# Fitting a minibinder to a fungal membrane protein

The binder covers a largely hydrophobic surface, formed by several helices and a loop near the N-terminus, on an integral membrane protein from Dikarya.

Target sequence: MSLLPFSVSSQSAAVASAAYFFAAINVGFGINAILRPTNGLSFFEFAPPADPSTRAMVNSLMAIYGVRDIFMGAAMAAAAKFGSPAALGWILISSTGVAIADGLVCYSHGKGQWNHWSHAPLSAAVGLVLLGCLD

Starting minibinder, 82 residues: GAKLSKKQKELLERIKTEQPGMFMGVLAHAMFAMAVIKENDPDDEELSEKVEKYIKDILEAPNPETGELHEVLIKILKAAAQ

A model of the two together, with the target as the first chain:
Amino acid sequence: MSLLPFSVSSQSAAVASAAYFFAAINVGFGINAILRPTNGLSFFEFAPPADPSTRAMVNSLMAIYGVRDIFMGAAMAAAAKFGSPAALGWILISSTGVAIADGLVCYSHGKGQWNHWSHAPLSAAVGLVLLGCLD
Amino acid sequence: GAKLSKKQKELLERIKTEQPGMFMGVLAHAMFAMAVIKENDPDDEELSEKVEKYIKDILEAPNPETGELHEVLIKILKAAAQ
């Protein structure tokens, strides 16, 4: 056995399924951030501000953020269906960077980082496999 | 169903409620483990144990709770597949 106790490659159904699962999570979380910004804030352990003017601005920022999550999920799905394993792989590597950064923001506020960092090992690994590292 | 200890049930419910992103991330790992096992040899118990342990060890290194949750979710997924 070379690197792993099991066989997986850029062409594996398990790898493609993981990518579609991440796409669905990103689209779903993005929709949630738009439609339920208080719930979206809780994924970062943020409470909605009490001031109405500030809350309206935060809700708008959550919608803007949510659209970007939808974009990321749509990009994953589009690359999985119409692109190459390499294209999808780089999108997943890039999204790993997003997960790490989101977790760092949460870490700087004292908690919530594992809502984001828990995705990173798999998204990085699947991304690398899609790039052909285990072919 | 899955046979979970009281401690495992409490862990599951707490993380589902308090850290739903962590729950989804670890669930993704557990589902991936099951898919890899199925693609390789679902009847090979030694292989299954190796895949599960390898992924659990990766998760648990930086955060033991993710490794514990992975074990719980694997039990649930296996019970659902029966």

All structures and outcomes here are computed predictions, and none has been checked by experiment. Each trial edits the running best and is compared with it. Residues belong to the binder unless marked as the target's.

## Trial 1

Would p.Ala28Leu + p.Val36Gln likely compromise the binder's hold?

Prediction: Yes, likely by a wide margin.

In the starting design, helix 2 rests Ala28 against target Phe21 and Val36 against target Phe6. The variant has no reliable placement. Leucine may crowd the first site, and polar glutamine may suit the second poorly, but their effects cannot be separated.

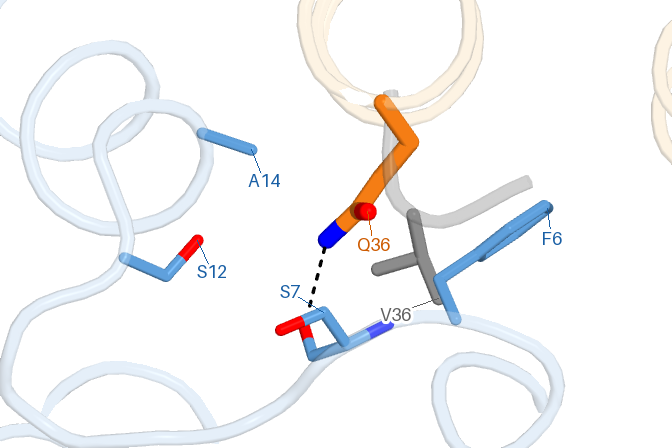
p.Val36Gln, with the old side chain gray, the new one orange, and target Phe6, Ser7, Ser12 and Ala14 blue. The close-ups each come from a single predicted structure, whose polar contacts are dashed; only those that persist from model to model count as bonds in the text.

## Trial 2

Good or bad for binding: p.Pro20Asp + p.Asn40Glu?

Prediction: Very bad.

At opposite ends of helix 2, Pro20 meets target Phe43 and Asn40 hydrogen-bonds to the backbone of target Ser7. How the variant sits is uncertain. Aspartate would bring charge beside an aromatic ring, while glutamate lacks asparagine's hydrogen-bond donor; either could hurt.

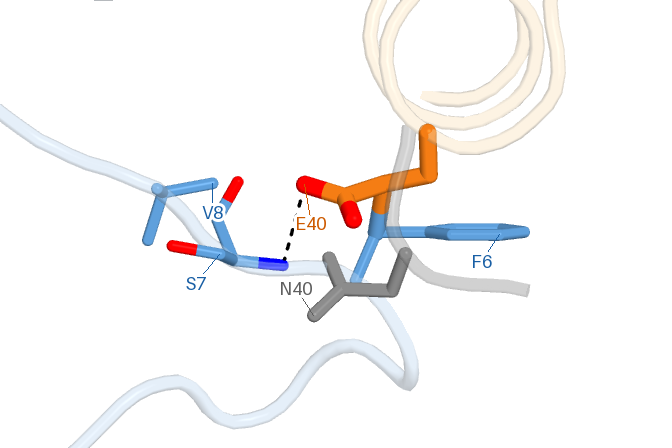
p.Asn40Glu beside target Phe6, Ser7 and Val8.

## Trial 3

What would you expect from p.Ala28Leu + p.His29Met?

Prediction: Expect much weaker binding.

Next to Ala28 in helix 2, His29 touches target Pro121 and Leu122 and hydrogen-bonds to the latter's backbone. No dependable complex emerges after the edits. Methionine probably cannot replace that bond, and leucine may again be too large beside target Phe21.

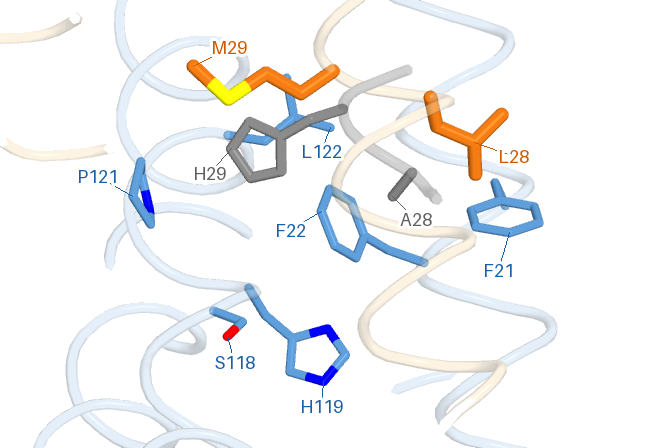
p.Ala28Leu + p.His29Met laid onto the earlier design's pose, near target Phe21, Pro121 and Leu122.

## Trial 4

Does p.Glu39Thr + p.Val51Phe raise binding?

Prediction: It doesn't; it lowers it sharply.

Glu39 in helix 2 hydrogen-bonds to the backbone of target Ala13 and Ala14, and Val51 in helix 3 lies against target Phe6. The new contacts are unresolved. Threonine may be too short to reach that backbone, or phenylalanine too bulky for valine's place.

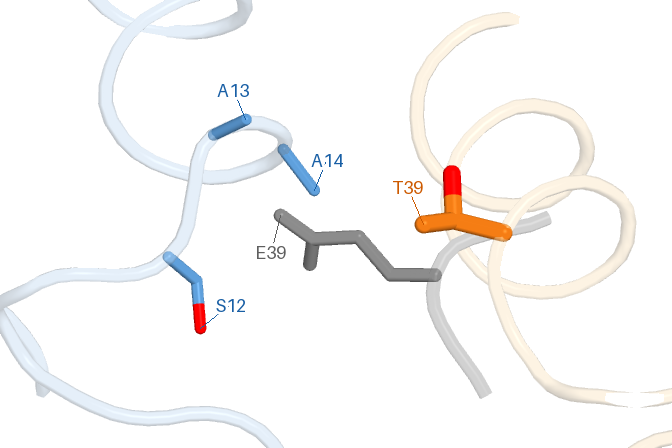
p.Glu39Thr laid onto the earlier design's pose, near target Ser12, Ala13 and Ala14.

## Trial 5

Would p.His29Trp likely loosen the binder's hold?

Prediction: Yes, probably severely.

This edit alone leaves the binder without a trustworthy placement. Tryptophan can donate a hydrogen bond, but its larger ring system may not fit where histidine nestles against target Pro121 and Leu122.

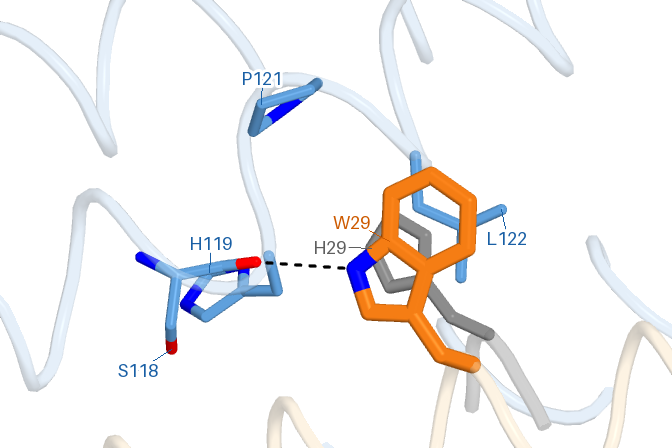
p.His29Trp among target Ser118, His119, Pro121 and Leu122.

## Trial 6

Good or bad for binding: p.Leu47Lys?

Prediction: Bad, by a large margin.

Leu47 in helix 3 helps cover target Phe6, whereas lysine finds no lasting partner on the target. Binder Phe32 gains contact with target Ala18, which does not compensate. The ring of target Phe6 appears to favor hydrocarbon neighbors over a charged one.

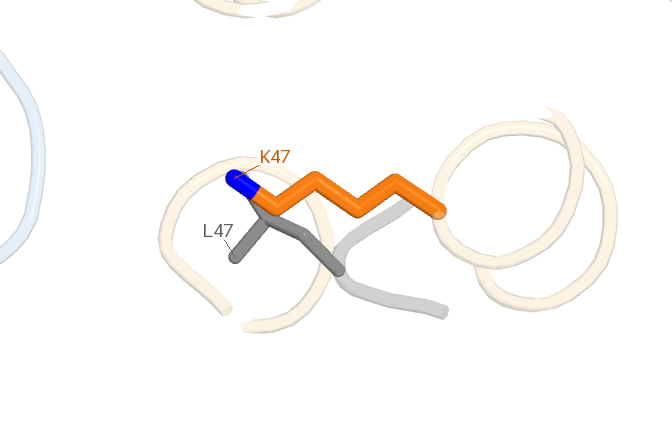
p.Leu47Lys with the old binder laid onto the new pose and no target residue near enough to draw.

## Trial 7

What would you expect if p.Pro62Trp were applied?

Prediction: Expect far weaker binding.

Pro62, at the end of helix 3, touches target Trp114; tryptophan also reaches target Ser118 and Pro121. Elsewhere, Phe32 gains target Leu4 and Phe6, but His29 switches its hydrogen bond from the backbone of target Leu122 to that of target Ser118, and Asn40 loses target Ser7 altogether. In this design, accommodating the ring may shift the binder off useful polar contacts.

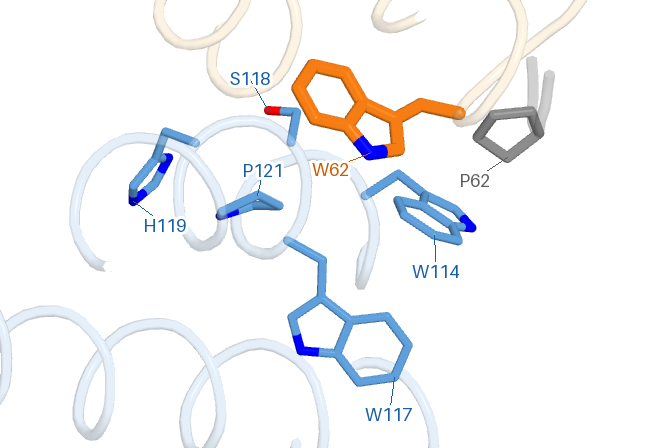
p.Pro62Trp near target Trp114, Ser118 and Pro121, with the old binder laid onto the new pose.

## Trial 8

Does p.Tyr54Leu + p.His70Phe raise binding?

Prediction: It does.

Tyr54 in helix 3 spans target Leu4, Pro5 and Phe6, while leucine keeps only the last. Position 70 in helix 4 has no stable target contact before or after, and Phe32 newly reaches target Val126. The edits may improve the binder's own packing, though neither can be credited alone. Both are carried forward in the new running best.

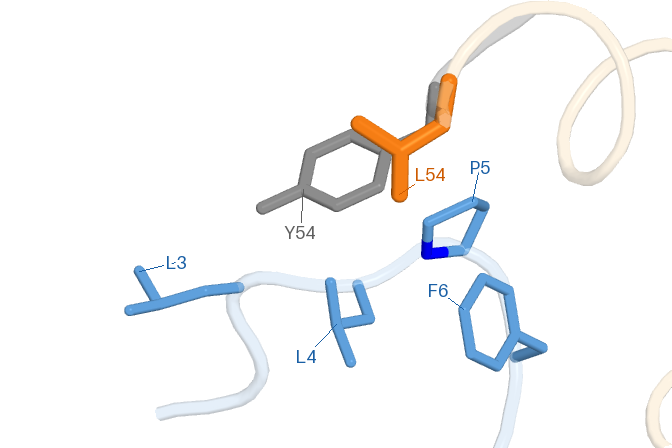
p.Tyr54Leu beside target Leu3, Leu4, Pro5 and Phe6.

## Trial 9

Would p.His29Ile + p.Glu39Asp likely compromise the hold?

Prediction: Yes, likely a great deal.

Ile29 still touches target Leu122 but gives up the hydrogen bond and the contact with target Pro121. The shorter Asp39 keeps its bonds to the target backbone but stops packing against target Ser12 and Ala13. Gly21 also loses a backbone hydrogen bond to target His119. These losses may add up.

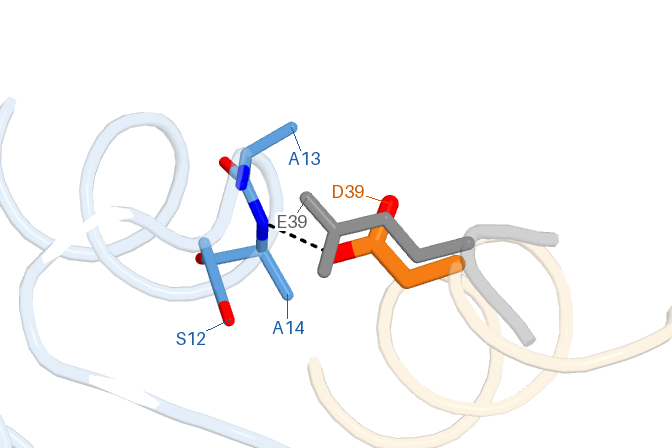
p.Glu39Asp beside target Ser12, Ala13 and Ala14.

## Trial 10

Good or bad for binding: p.Glu39Met + p.Asn63Arg?

Prediction: Very bad.

Glu39 meets target Ala13 and Ala14 at the start of a helix, where exposed backbone NH groups typically welcome a carboxylate. Methionine offers none. Arginine adds length and charge where the loop residue Asn63 touches target Trp114. Either could be costly, but the variant's placement is too uncertain to tell.

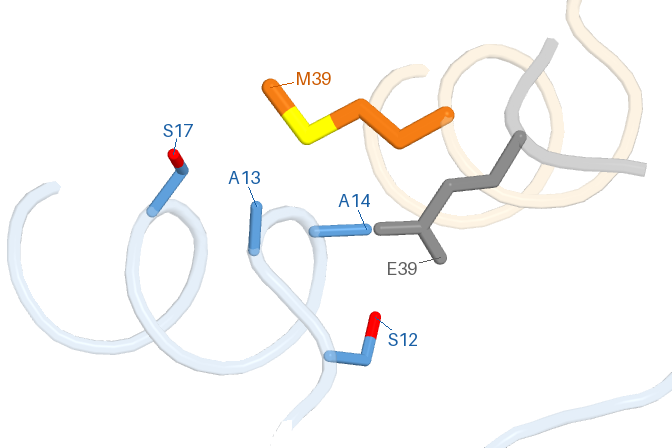
p.Glu39Met near target Ser12, Ala13, Ala14 and Ser17.

## Trial 11

What would you expect from p.Ala28Val + p.Asn63Phe?

Prediction: Expect much weaker binding.

Position 28 trades target Phe21 for target Phe22 and Leu122, while Phe63 stays on target Trp114. Leu54 gains target Pro5, but His29 loses target Pro121 and its bond to target Leu122, and Gly21 its bond to target His119. Branched valine may displace helix 2, consistent with the earlier pairs containing Leu28.

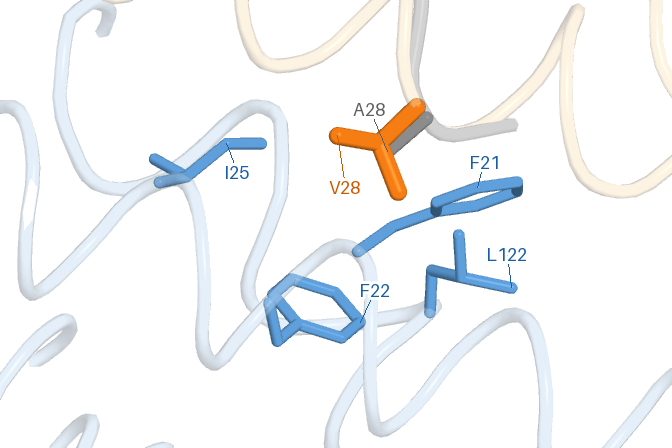
p.Ala28Val among target Phe21, Phe22, Ile25 and Leu122.

## Trial 12

Does p.Leu27Lys + p.Leu47Arg raise binding?

Prediction: It doesn't; it lowers it greatly.

In the running best, Leu27 in helix 2 leans on target Phe21 and Leu47 on target Phe6. The variant yields no convincing complex. Both edits put positive charge in place of hydrophobic packing, and trial 6 suggests that position 47 tolerates this poorly.

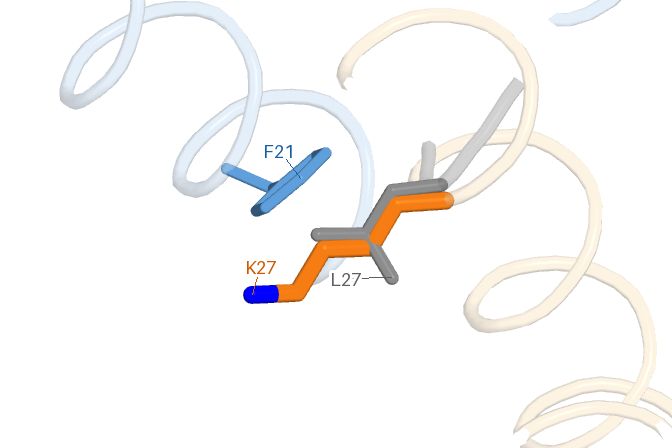
p.Leu27Lys beside target Phe21.

## Trial 13

Would p.Met24Phe + p.Lys53Glu likely weaken the hold?

Prediction: Yes, probably severely.

Met24 in helix 2 fits against target Ile25 and Phe29, while Lys53 in helix 3 has no regular target partner. The edited binder cannot be placed with confidence. A rigid ring may fit worse than flexible methionine, or the charge reversal may disturb the binder itself.

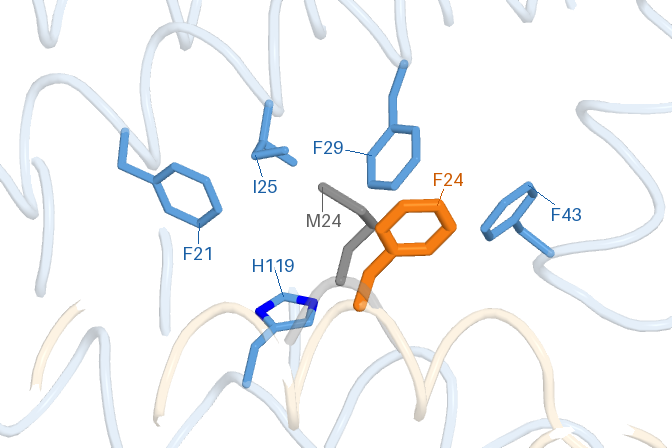
p.Met24Phe among target Phe21, Ile25, Phe29 and Phe43.

## Trial 14

Good or bad for binding: p.His29Glu + p.Pro62Gln?

Prediction: Bad.

Glu29 retains packing and a hydrogen bond with target Leu122 but loses target Pro121, and Gln62 stays against target Trp114. Elsewhere, Gly21 loses its bond to target His119, Met24 leaves target Phe29, and Leu27 leaves target Phe21. Histidine's ring may matter in addition to its hydrogen bond.

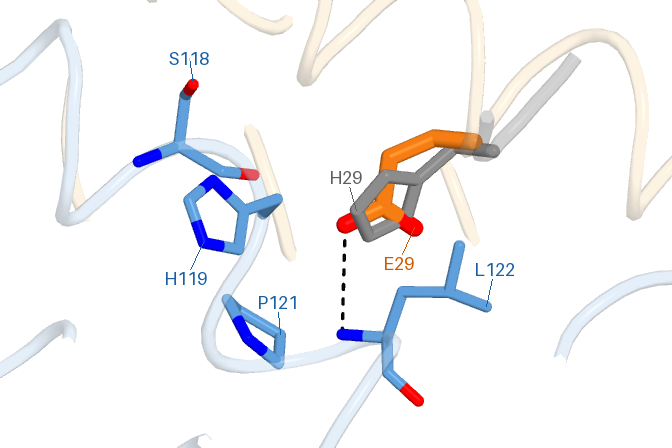
p.His29Glu near target Ser118, His119, Pro121 and Leu122.

## Trial 15

What would you expect from p.Pro20Trp + p.Met22Leu?

Prediction: Expect far weaker binding.

Position 20 moves from target Phe43 to target Phe29, while Leu22 preserves the contacts with target Trp114 and Asn115. Gly21 gains a bond to target Ser118 and Leu54 reaches target Pro5, but Leu27, Phe32 and Asn40 lose packing against target Phe21, Val126 and Ser7, respectively. Bulk at the start of helix 2 may tilt the whole helix.

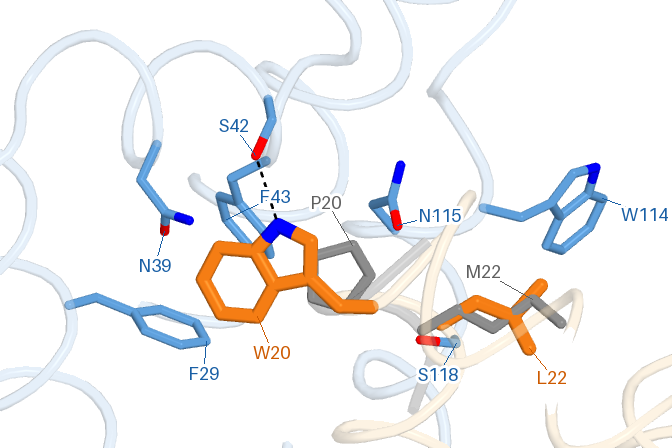
p.Pro20Trp + p.Met22Leu near target Phe29, Phe43, Trp114 and Asn115.

## Trial 16

Does p.Ile58Phe raise binding?

Prediction: It doesn't; it lowers it.

Either side chain touches target Pro121 from helix 3. With phenylalanine, however, His29 loses that same proline, Met24 loses target Phe29, and Gly21 no longer bonds to target His119. The ring may crowd its neighbors without finding a new partner.

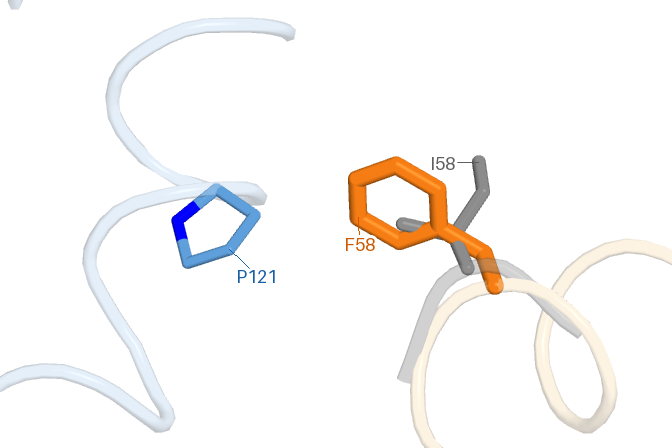
p.Ile58Phe beside target Pro121.

## Trial 17

Would p.Pro62Trp, applied to the present running best, likely compromise the hold?

Prediction: Unlikely; the hold would probably tighten.

Where proline touches only target Trp114, tryptophan adds target Ile100, Trp117 and Pro121 and hydrogen-bonds to the backbone of target Trp117, presumably through its ring NH. Gly21, Met24 and Leu27 lose target His119, Phe29 and Phe21, respectively, so those losses alone are unlikely to explain earlier setbacks.

Unlike in trial 7, His29 and Asn40 keep their hydrogen bonds. The designs differ only by p.Tyr54Leu + p.His70Phe, which apparently lets the ring settle without disrupting those bonds. The edit joins the running best.

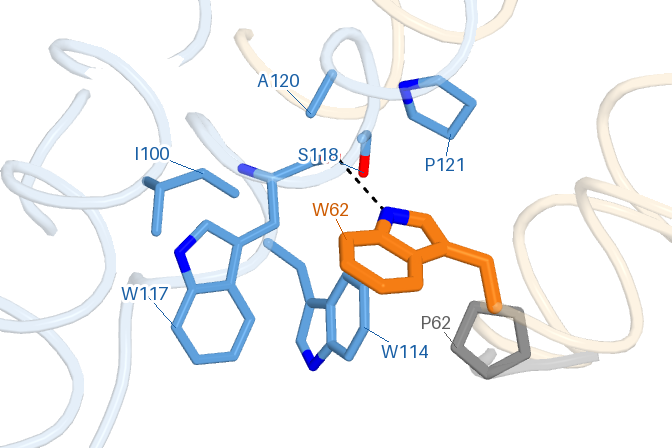
p.Pro62Trp among target Ile100, Trp114, Trp117 and Pro121.

## Trial 18

Good or bad for binding: p.Glu18Lys + p.Lys50Glu?

Prediction: Bad, by a wide margin.

Glu18 in helix 1 only grazes target Glu45, and Lys50 in helix 3 lies along target Pro5. With both charges reversed, the binder has no reliable position. These modest contacts do not explain so large a drop.

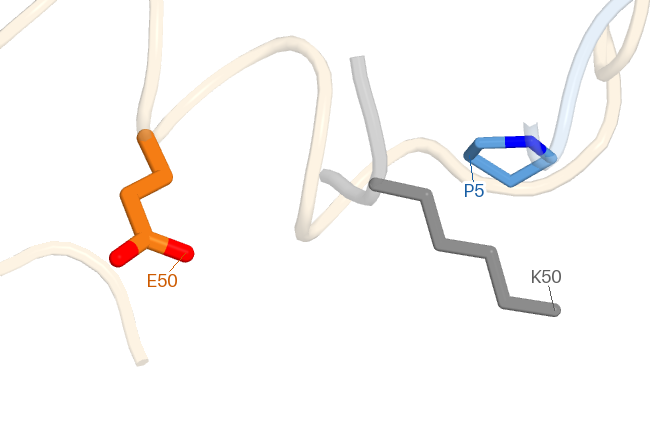
p.Lys50Glu laid onto the earlier design's pose, beside target Pro5.

## Trial 19

What would you expect from p.Glu18Pro + p.Ala35Pro?

Prediction: Expect much weaker binding.

Pro18 brushes target Ser42 and Asn115 instead of target Glu45, and Pro35 keeps alanine's contact with target Ala14. Glu39 gains a hydrogen bond to target Ser12 but loses its bond to target Ala14 and its packing against target Ala13. Lacking a backbone NH, proline may distort helix 1, helix 2 or both.

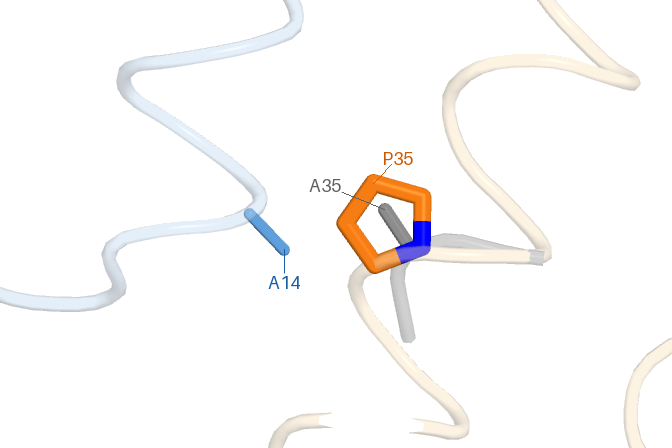
p.Ala35Pro beside target Ala14.

## What this target wants from a binder

The overall best design, from trial 17, carries p.Tyr54Leu + p.Pro62Trp + p.His70Phe. It is predicted to bind far better than the start, with a confidently modelled interface.

Final sequence: GAKLSKKQKELLERIKTEQPGMFMGVLAHAMFAMAVIKENDPDDEELSEKVEKLIKDILEAWNPETGELFEVLIKILKAAAQ

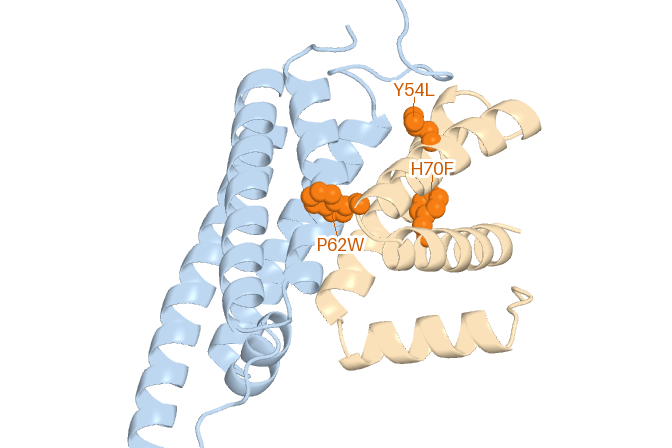
The final complex, with the target pale blue, the binder pale orange, and side chains that differ from the start as orange spheres.

The predictions favor a largely hydrophobic helix 2 as the main contact surface: Pro20 on target Phe43, Met24 on target Ile25, small Ala28 and flexible Met31 on target Phe21, and Phe32 reaching from target Ala14 to target Val126. Polar side chains anchor this helix to the target's backbone, with His29 at target Leu122, Glu39 at target Ala13 and Ala14, and Asn40 at target Ser7.

Around target Phe6, they favor the aliphatic side chains of Val36, Leu47, Val51 and Leu54. Near target Trp114 and Trp117, tryptophan at position 62 supplies broad packing and a hydrogen bond, though here it is favored only with Leu54 and Phe70 present.

They disfavor positive charge at position 47, tryptophan at 29 and phenylalanine at 58. Less certainly, because the edits come in pairs, they argue against enlarging Ala28, replacing Glu39, reversing charges and adding prolines to helices. Extra contact appears to pay only when the hydrogen bonds made by His29, Glu39 and Asn40 survive.